The target is a bacterial phosphocarrier protein.

Target sequence: MIQKSVLIINKLGLHARAAAKLVSTASAFSSQLKIGKDGRMVDCKSIMSVMMLAASKGTELILTAEGSDEEAAVDAITDLIDRRFDEEE

Starting minibinder: SYIERKLEQPVTFKELRRLLRLFIKESKKLKKFAKKEVKSKELREYFVHIAKVMIKFAHDLLEMPEKDADLIIKLLKAAVKFLKQVVRMVKANS

Computed backbone of the complex, before any changes:
């Protein structure tokens, strides 16, 4: 199991398009993937669950991964977030 | 539901945006109903929060360009299924 802190840095935060990219990226992996804050963890593979986080720019989230591909999954999700979901801002 | 039936056939981008606005309208109606009819304060606040998230989600989709229409359709279908589940939960607790 991996647990890692990630920071939302894109201007719009986890709005629908960013959330959809997160879900699409997470869904490529077999690992159980959860993300959340304040002890409230949601499934990275469910768009409405991710939207419930209401994460804005500057929000620190905890990503957890458990499975055979957990390292690759964490790296991919972290990279997507660090690239600001490929948004200009 | 009406939105689901319309999405089973090809829709123009204009029609898709109309369906998104209808989804917002239905989510606002659910929010008002939950505020008025759900007696448990904790459940009422939870359902109102869910409704607000659904409204925000649909507004986000309205900002997406026409080239993303297939993605918007997929996401709206998921949102409608979710809305139906929330409606059932709200009514069961009202």
């Amino acid at each position: 199991m991996i647990q890692k802190s990630v920071l939302i840095i894109n201007k719009l935060g986890l709005h629908a398009r960013a959330a959809a990219k997160l879900v699409s990226t997470a869904s490529a992996f077999s690992s159980q993937l959860k993300i959340g804050k304040d002890g409230r963890m949601v499934d990275c593979k469910s768009i409405m669950s991710v939207m419930m986080l209401a994460a804005s720019k500057g929000t620190e989230l905890i990503l957890t991964a458990e499975g055979s591909d957990e390292e690759a999954a964490v790296d991919a999700i972290t990279d997507l977030i660090d690239r600001r979901f490929d948004e200009e801002e | 539901s009406y939105i689901e039936r319309k999405l089973e056939q090809p829709v123009t981008f204009k029609e898709l945006r109309r369906l998104l606005r209808l989804f917002i309208k239905e989510s606002k109606k659910l929010k008002k109903f939950a505020k008025k009819e759900v007696k448990s304060k904790e459940l009422r606040e939870y359902f109102v929060h869910i409704a607000k998230v659904m409204i925000k989600f649909a507004h986000d989709l309205l900002e997406m360009p026409e080239k993303d229409a297939d993605l918007i359709i997929k996401l709206l279908k998921a949102a409608v299924k979710f809305l139906k589940q929330v409606v059932r939960m709200v009514k069961a607790n009202s």

All structures and binding changes here come from computational predictions for each variant, not from measurements.

The first variant combines L61F and F82L. Binder Leu61, in helix 3, grazes target Ala16, while Phe82, in helix 4, rests against target Met48. Bearing these mutations, the binder is predicted to bind far less strongly. No reliable complex emerges, so the contacts can't tell us which change matters.

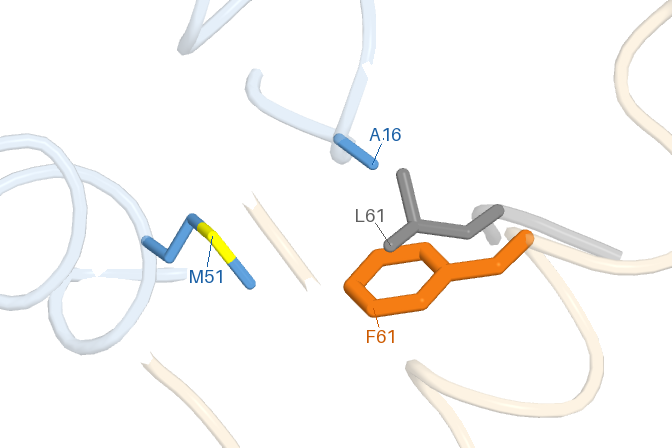
L61F near target Ala16 and Met51, with the old side chain gray, the new one orange and target residues blue. Throughout, dashed lines are the polar contacts of just the one model drawn; the discussion ignores those that don't recur across predictions.

Next come M64F and D68E, in a binder loop where Met64 brushes target Arg17 and Asp68 forms a salt bridge with it. Computed against the starting design, the outcome is strongly positive for binding. Phe64 lies against target Ala16 and Arg17, Glu68 keeps the salt bridge, and binder Leu75 picks up target Ile47. The ring probably covers more surface, though the longer acid may contribute too. This variant becomes the parent.

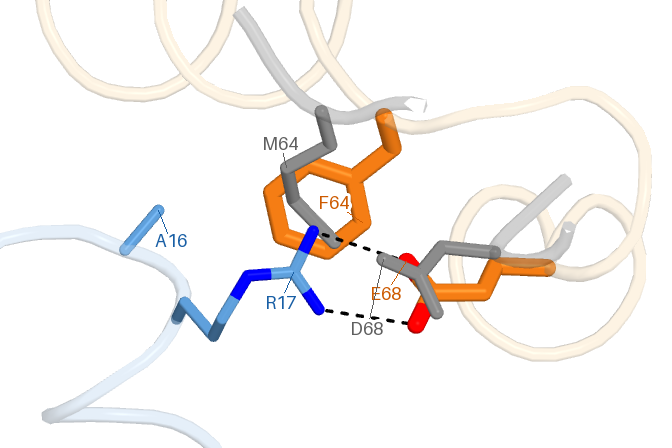
M64F and D68E beside target Ala16 and Arg17.

F57I and L61V alter helix 3, where Phe57 nestles among target Ala16, Ile47, Met48 and Met51, and Leu61 just reaches that same alanine. Predicted binding after these mutations is sharply reduced. The binder can't be placed with confidence. Smaller, beta-branched residues may both underfill the patch and weaken the helix.

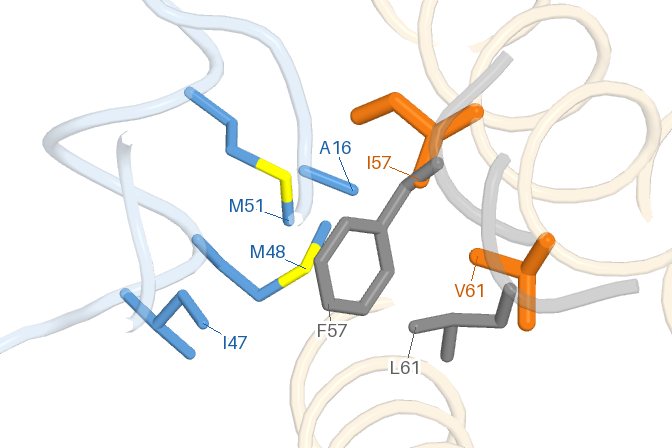
F57I and L61V with target Ala16, Ile47, Met48 and Met51.

F57Y and F64D change the ring on that four-residue patch and the ring over target Ala16 and Arg17. With both mutations, the complex is expected to form far less readily. Tyr57 keeps the same neighbors, Asp64 pairs with target Arg17, and binder Glu66 also meets that arginine. However, position 64 loses target Ala16 and binder Leu75 loses target Ile47. An extra salt bridge may be poor compensation for lost nonpolar contact or a buried hydroxyl.

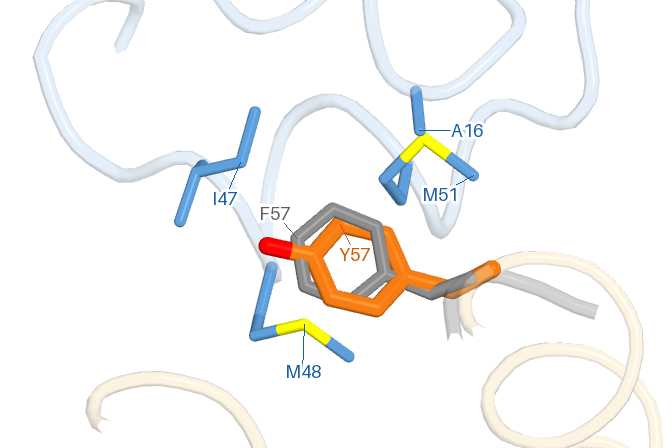
F57Y among target Ala16, Ile47, Met48 and Met51.

F64M removes the ring from target Ala16 and Arg17, while L76F changes a helix 4 residue with no consistent target contact. Carrying this pair, the binder is predicted to bind less strongly. Met64 only skims the arginine and Phe76 finds no steady partner, although binder His49 gains a hydrogen bond to the backbone of target Met52. Lost loop packing is the likelier cause.

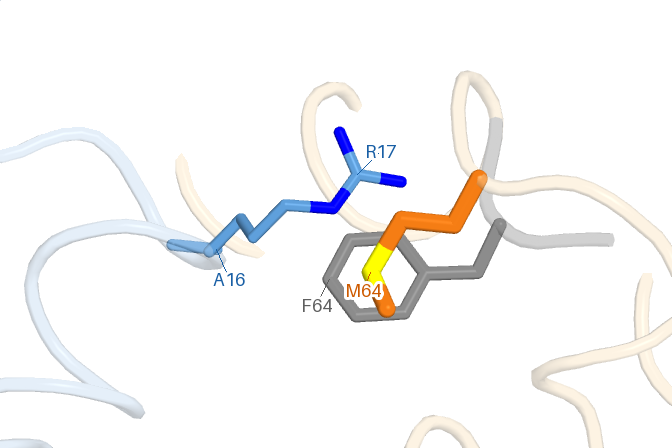
F64M next to target Ala16 and Arg17.

I50A and M54V shrink two helix 3 residues: Ile50, which sits against target Met52, and Met54, which in the parent hardly reaches target Met48. Relative to the parent, the computed effect on binding is strongly positive. Ala50 and Val54 keep much the same contacts, but binder Tyr46 and Phe82 now meet target Met52, and binder His49 hydrogen bonds to its backbone. Binder Leu75 gives up target Ala20. Less bulk plausibly lets the helices settle around the methionine. Both mutations carry forward in the new parent.

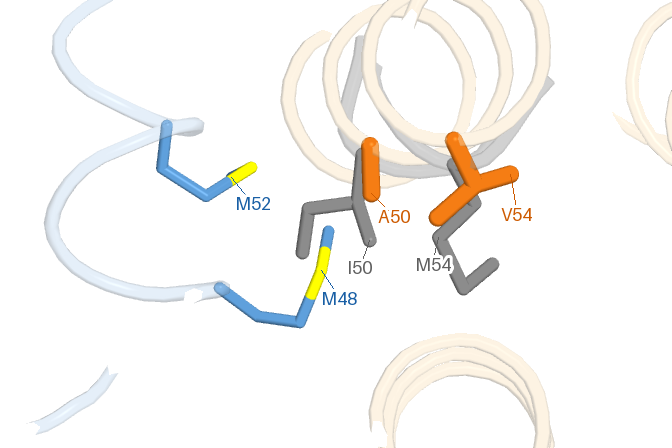
I50A and M54V facing target Met48 and Met52.

F57L and E68L put leucines in place of the ring on the target's hydrophobic patch and the acid paired with target Arg17. Modelled binding afterward is much reduced. Leu57 retains target Ala16 and Met51 but loses Ile47 and Met48, and Leu68 can't form a salt bridge. Either loss could account for the drop.

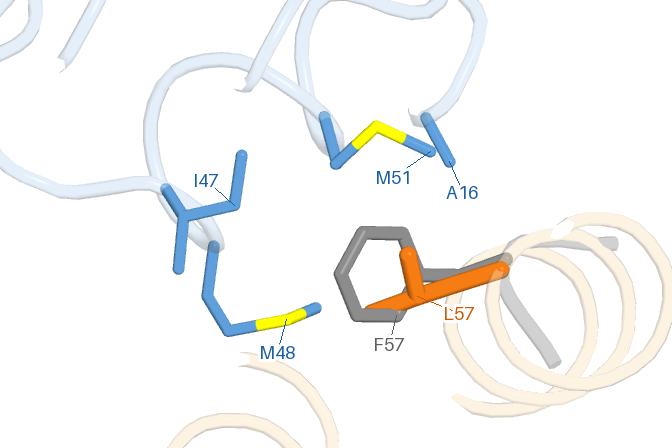
F57L with target Ala16, Ile47, Met48 and Met51.

V53D and F82W involve the target's methionines: binder Val53 contacts Met51 and Met52, and binder Phe82 contacts Met48 and Met52. If the binder takes both mutations, its complex is predicted to form far less readily. There is no dependable pose to inspect. Burying a charge among methionines is probably costly, and tryptophan may be too large.

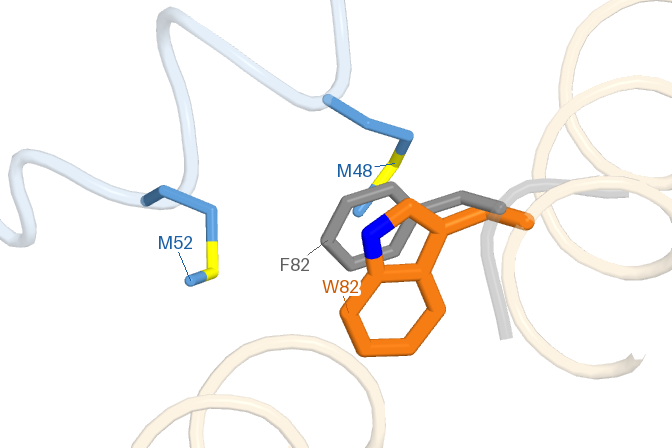
F82W laid onto the parent's pose, beside target Met48 and Met52.

In the D60H and E68Y variant, two acids change. Binder Asp60 touches target Ala16 and hydrogen bonds to its backbone, while Glu68 pairs with target Arg17. This binder is expected to bind much more weakly. His60 keeps the hydrogen bond and adds contact with target His15, but Tyr68 has no steady partner and binder Phe64 slips off target Ala16. The loop's losses may outweigh the added contact.

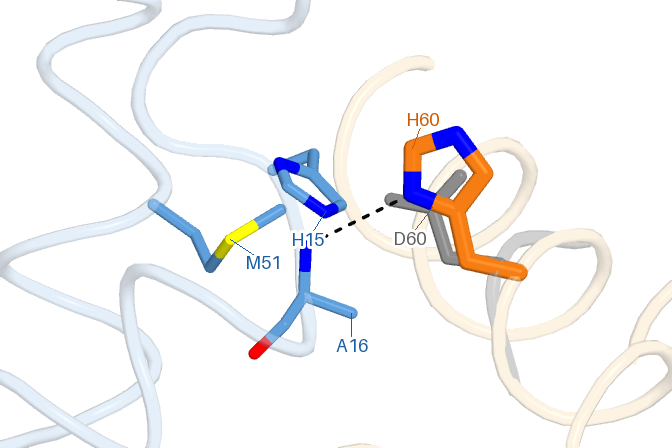
D60H near target His15, Ala16 and Met51.

A50Q and E68K replace the small residue against target Met52 and the acid at target Arg17. The computed comparison with the parent is strongly negative for binding. The model settles on no clear arrangement, but lysine could repel the arginine, and glutamine could crowd the methionine.

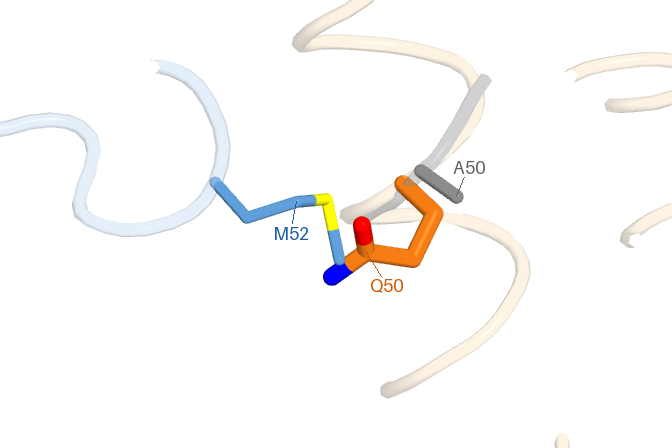
A50Q overlaid on the parent's pose, with target Met52.

V53Y enlarges the residue on target Met51 and Met52, and E68D shortens the partner of target Arg17. After these mutations, predicted binding falls steeply, and no trustworthy complex results. Aspartate makes the salt bridge in the starting design, so I suspect the bulky tyrosine more, though this variant doesn't separate them.

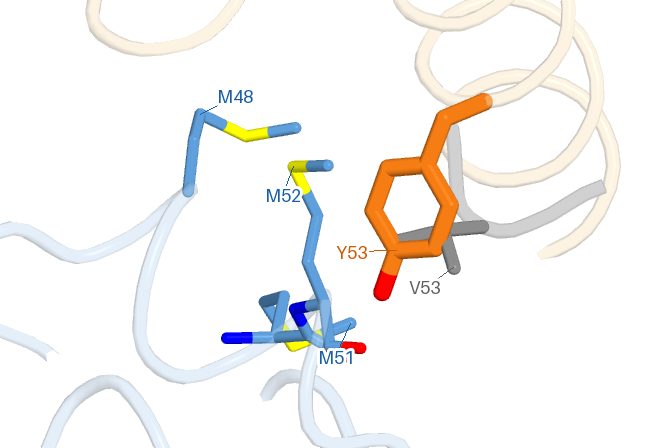
V53Y alongside target Met48, Met51 and Met52.

H49F and F64M affect opposite ends of the interface. Binder His49 touches target Met52 and bonds to its backbone, while Phe64 covers target Ala16 and Arg17. With this pair, the complex is expected to form less readily. Phe49 still touches the methionine but can't hydrogen bond, and Met64 only grazes the arginine. The decline resembles that of the earlier F64M variant, so the cost of H49F itself is unclear.

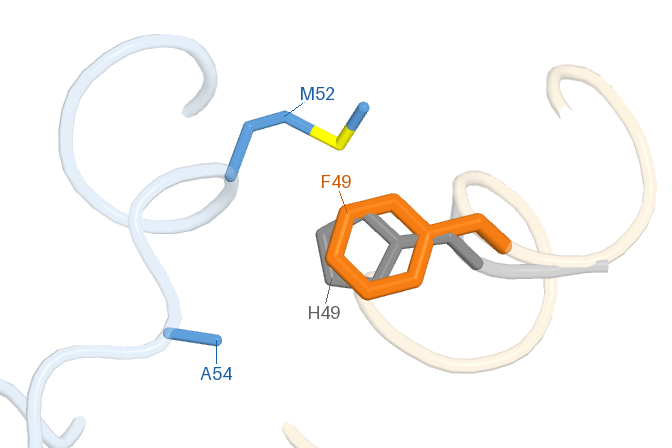
H49F beside target Met52 and Ala54.

H49W and D60L replace the residues that hydrogen bond to the target backbone at Met52 and Ala16, respectively. Bearing both, the binder is predicted to bind far less strongly. Its placement is uncertain, but leucine's side chain can't make aspartate's hydrogen bond, and tryptophan may not fit where histidine does.

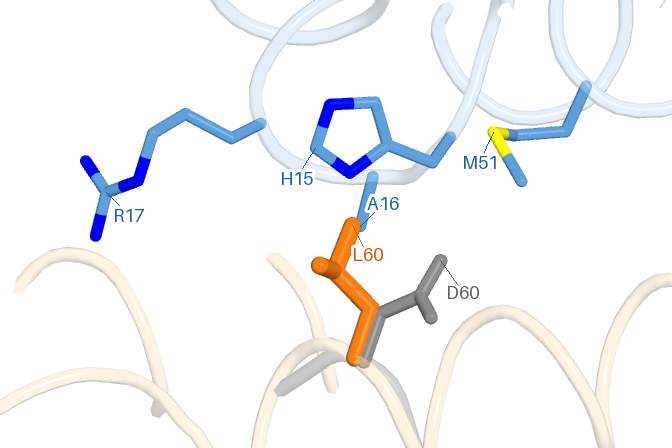
D60L laid onto the parent's pose, with target His15, Ala16, Arg17 and Met51.

E68Q neutralizes the partner of target Arg17, and F82I removes the ring against target Met48 and Met52. Computed against the parent, the result is heavily negative for binding. No convincing pose is available. A weaker attraction to the arginine and a shorter reach toward the methionines are both plausible causes.

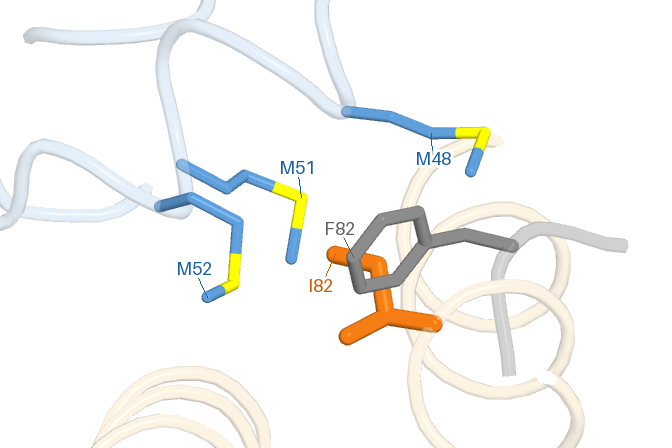
F82I near target Met48, Met51 and Met52.

A50L and E68L swap in leucine for the alanine on target Met52 and the glutamate on target Arg17. Predicted binding after the swap is greatly reduced. The complex is poorly defined. Losing the charge rules out the salt bridge, and extra bulk at binder position 50 may push helix 3 away.

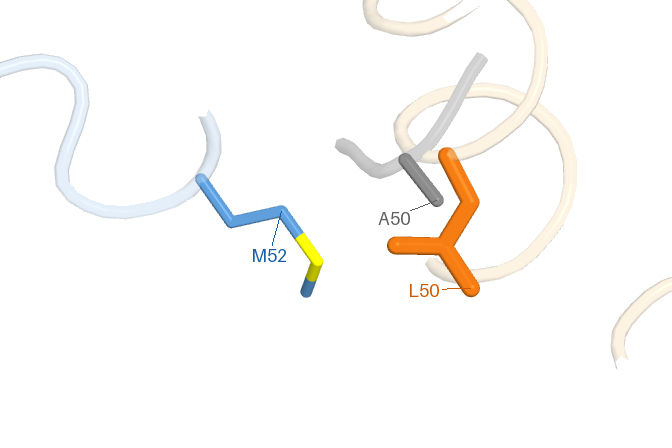
A50L facing target Met52.

V53L and F57L change neighbors on helix 3: Val53 touches target Met51 and Met52, and Phe57 spans target Ala16, Ile47, Met48 and Met51. Given both mutations, the complex is predicted to form much less readily. Leu53 adds target Met48, but Leu57 keeps only target Ala16 and Met48. Binder His49 and Asp60 lose their hydrogen bonds, and binder Ala50 leaves target Met52, suggesting that the whole helix shifts.

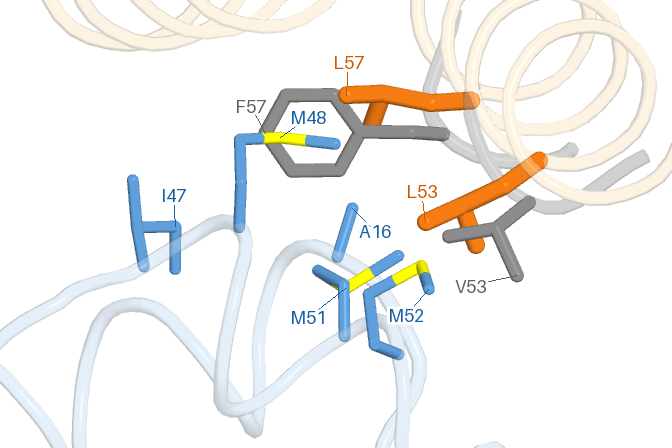
V53L and F57L with target Ala16, Ile47, Met48, Met51 and Met52.

Y46L and L75V trim binder Tyr46, which leans on target Met52, and binder Leu75, which meets target Ile47. With these mutations, the binder is expected to bind far more weakly. The model offers no reliable structure of the complex, though the shorter side chains may simply fail to reach their partners.

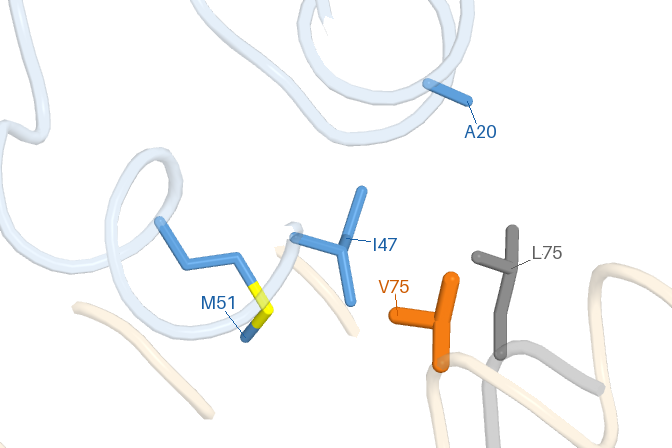
L75V near target Ala20, Ile47 and Met51.

The best design overall carries I50A, M54V, M64F and D68E, and is predicted to bind far better than the start, with a confidently modelled interface.

Final sequence: SYIERKLEQPVTFKELRRLLRLFIKESKKLKKFAKKEVKSKELREYFVHAAKVVIKFAHDLLEFPEKEADLIIKLLKAAVKFLKQVVRMVKANS

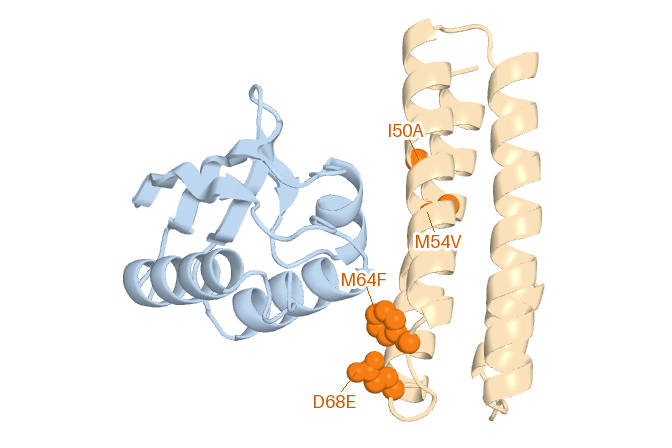
The final complex, with the target pale blue, the binder pale orange and side chains that differ from the start as orange spheres.

For this target, the predictions favor a closely fitted hydrophobic face with a few polar anchors. Binder Phe57 covers target Ala16, Ile47, Met48 and Met51, supported by binder Leu75 and Phe82. Around target Met52, the preferred binder combines small side chains, Ala50 and Val53 with Val54 nearby, and the rings of Tyr46 and His49. Binder His49 and Asp60 supply hydrogen bonds to the target backbone. At target Arg17, the favored loop offers an aromatic residue, Phe64, and an acid, Glu68.

Since the mutations come in pairs, the rules for single binder positions are inferences. The predictions argue against replacing the phenylalanines at 57, 64 and 82, adding bulk at 50, putting bulk or charge at 53, shortening 46 and 75, or giving up the acids at 60 and 68.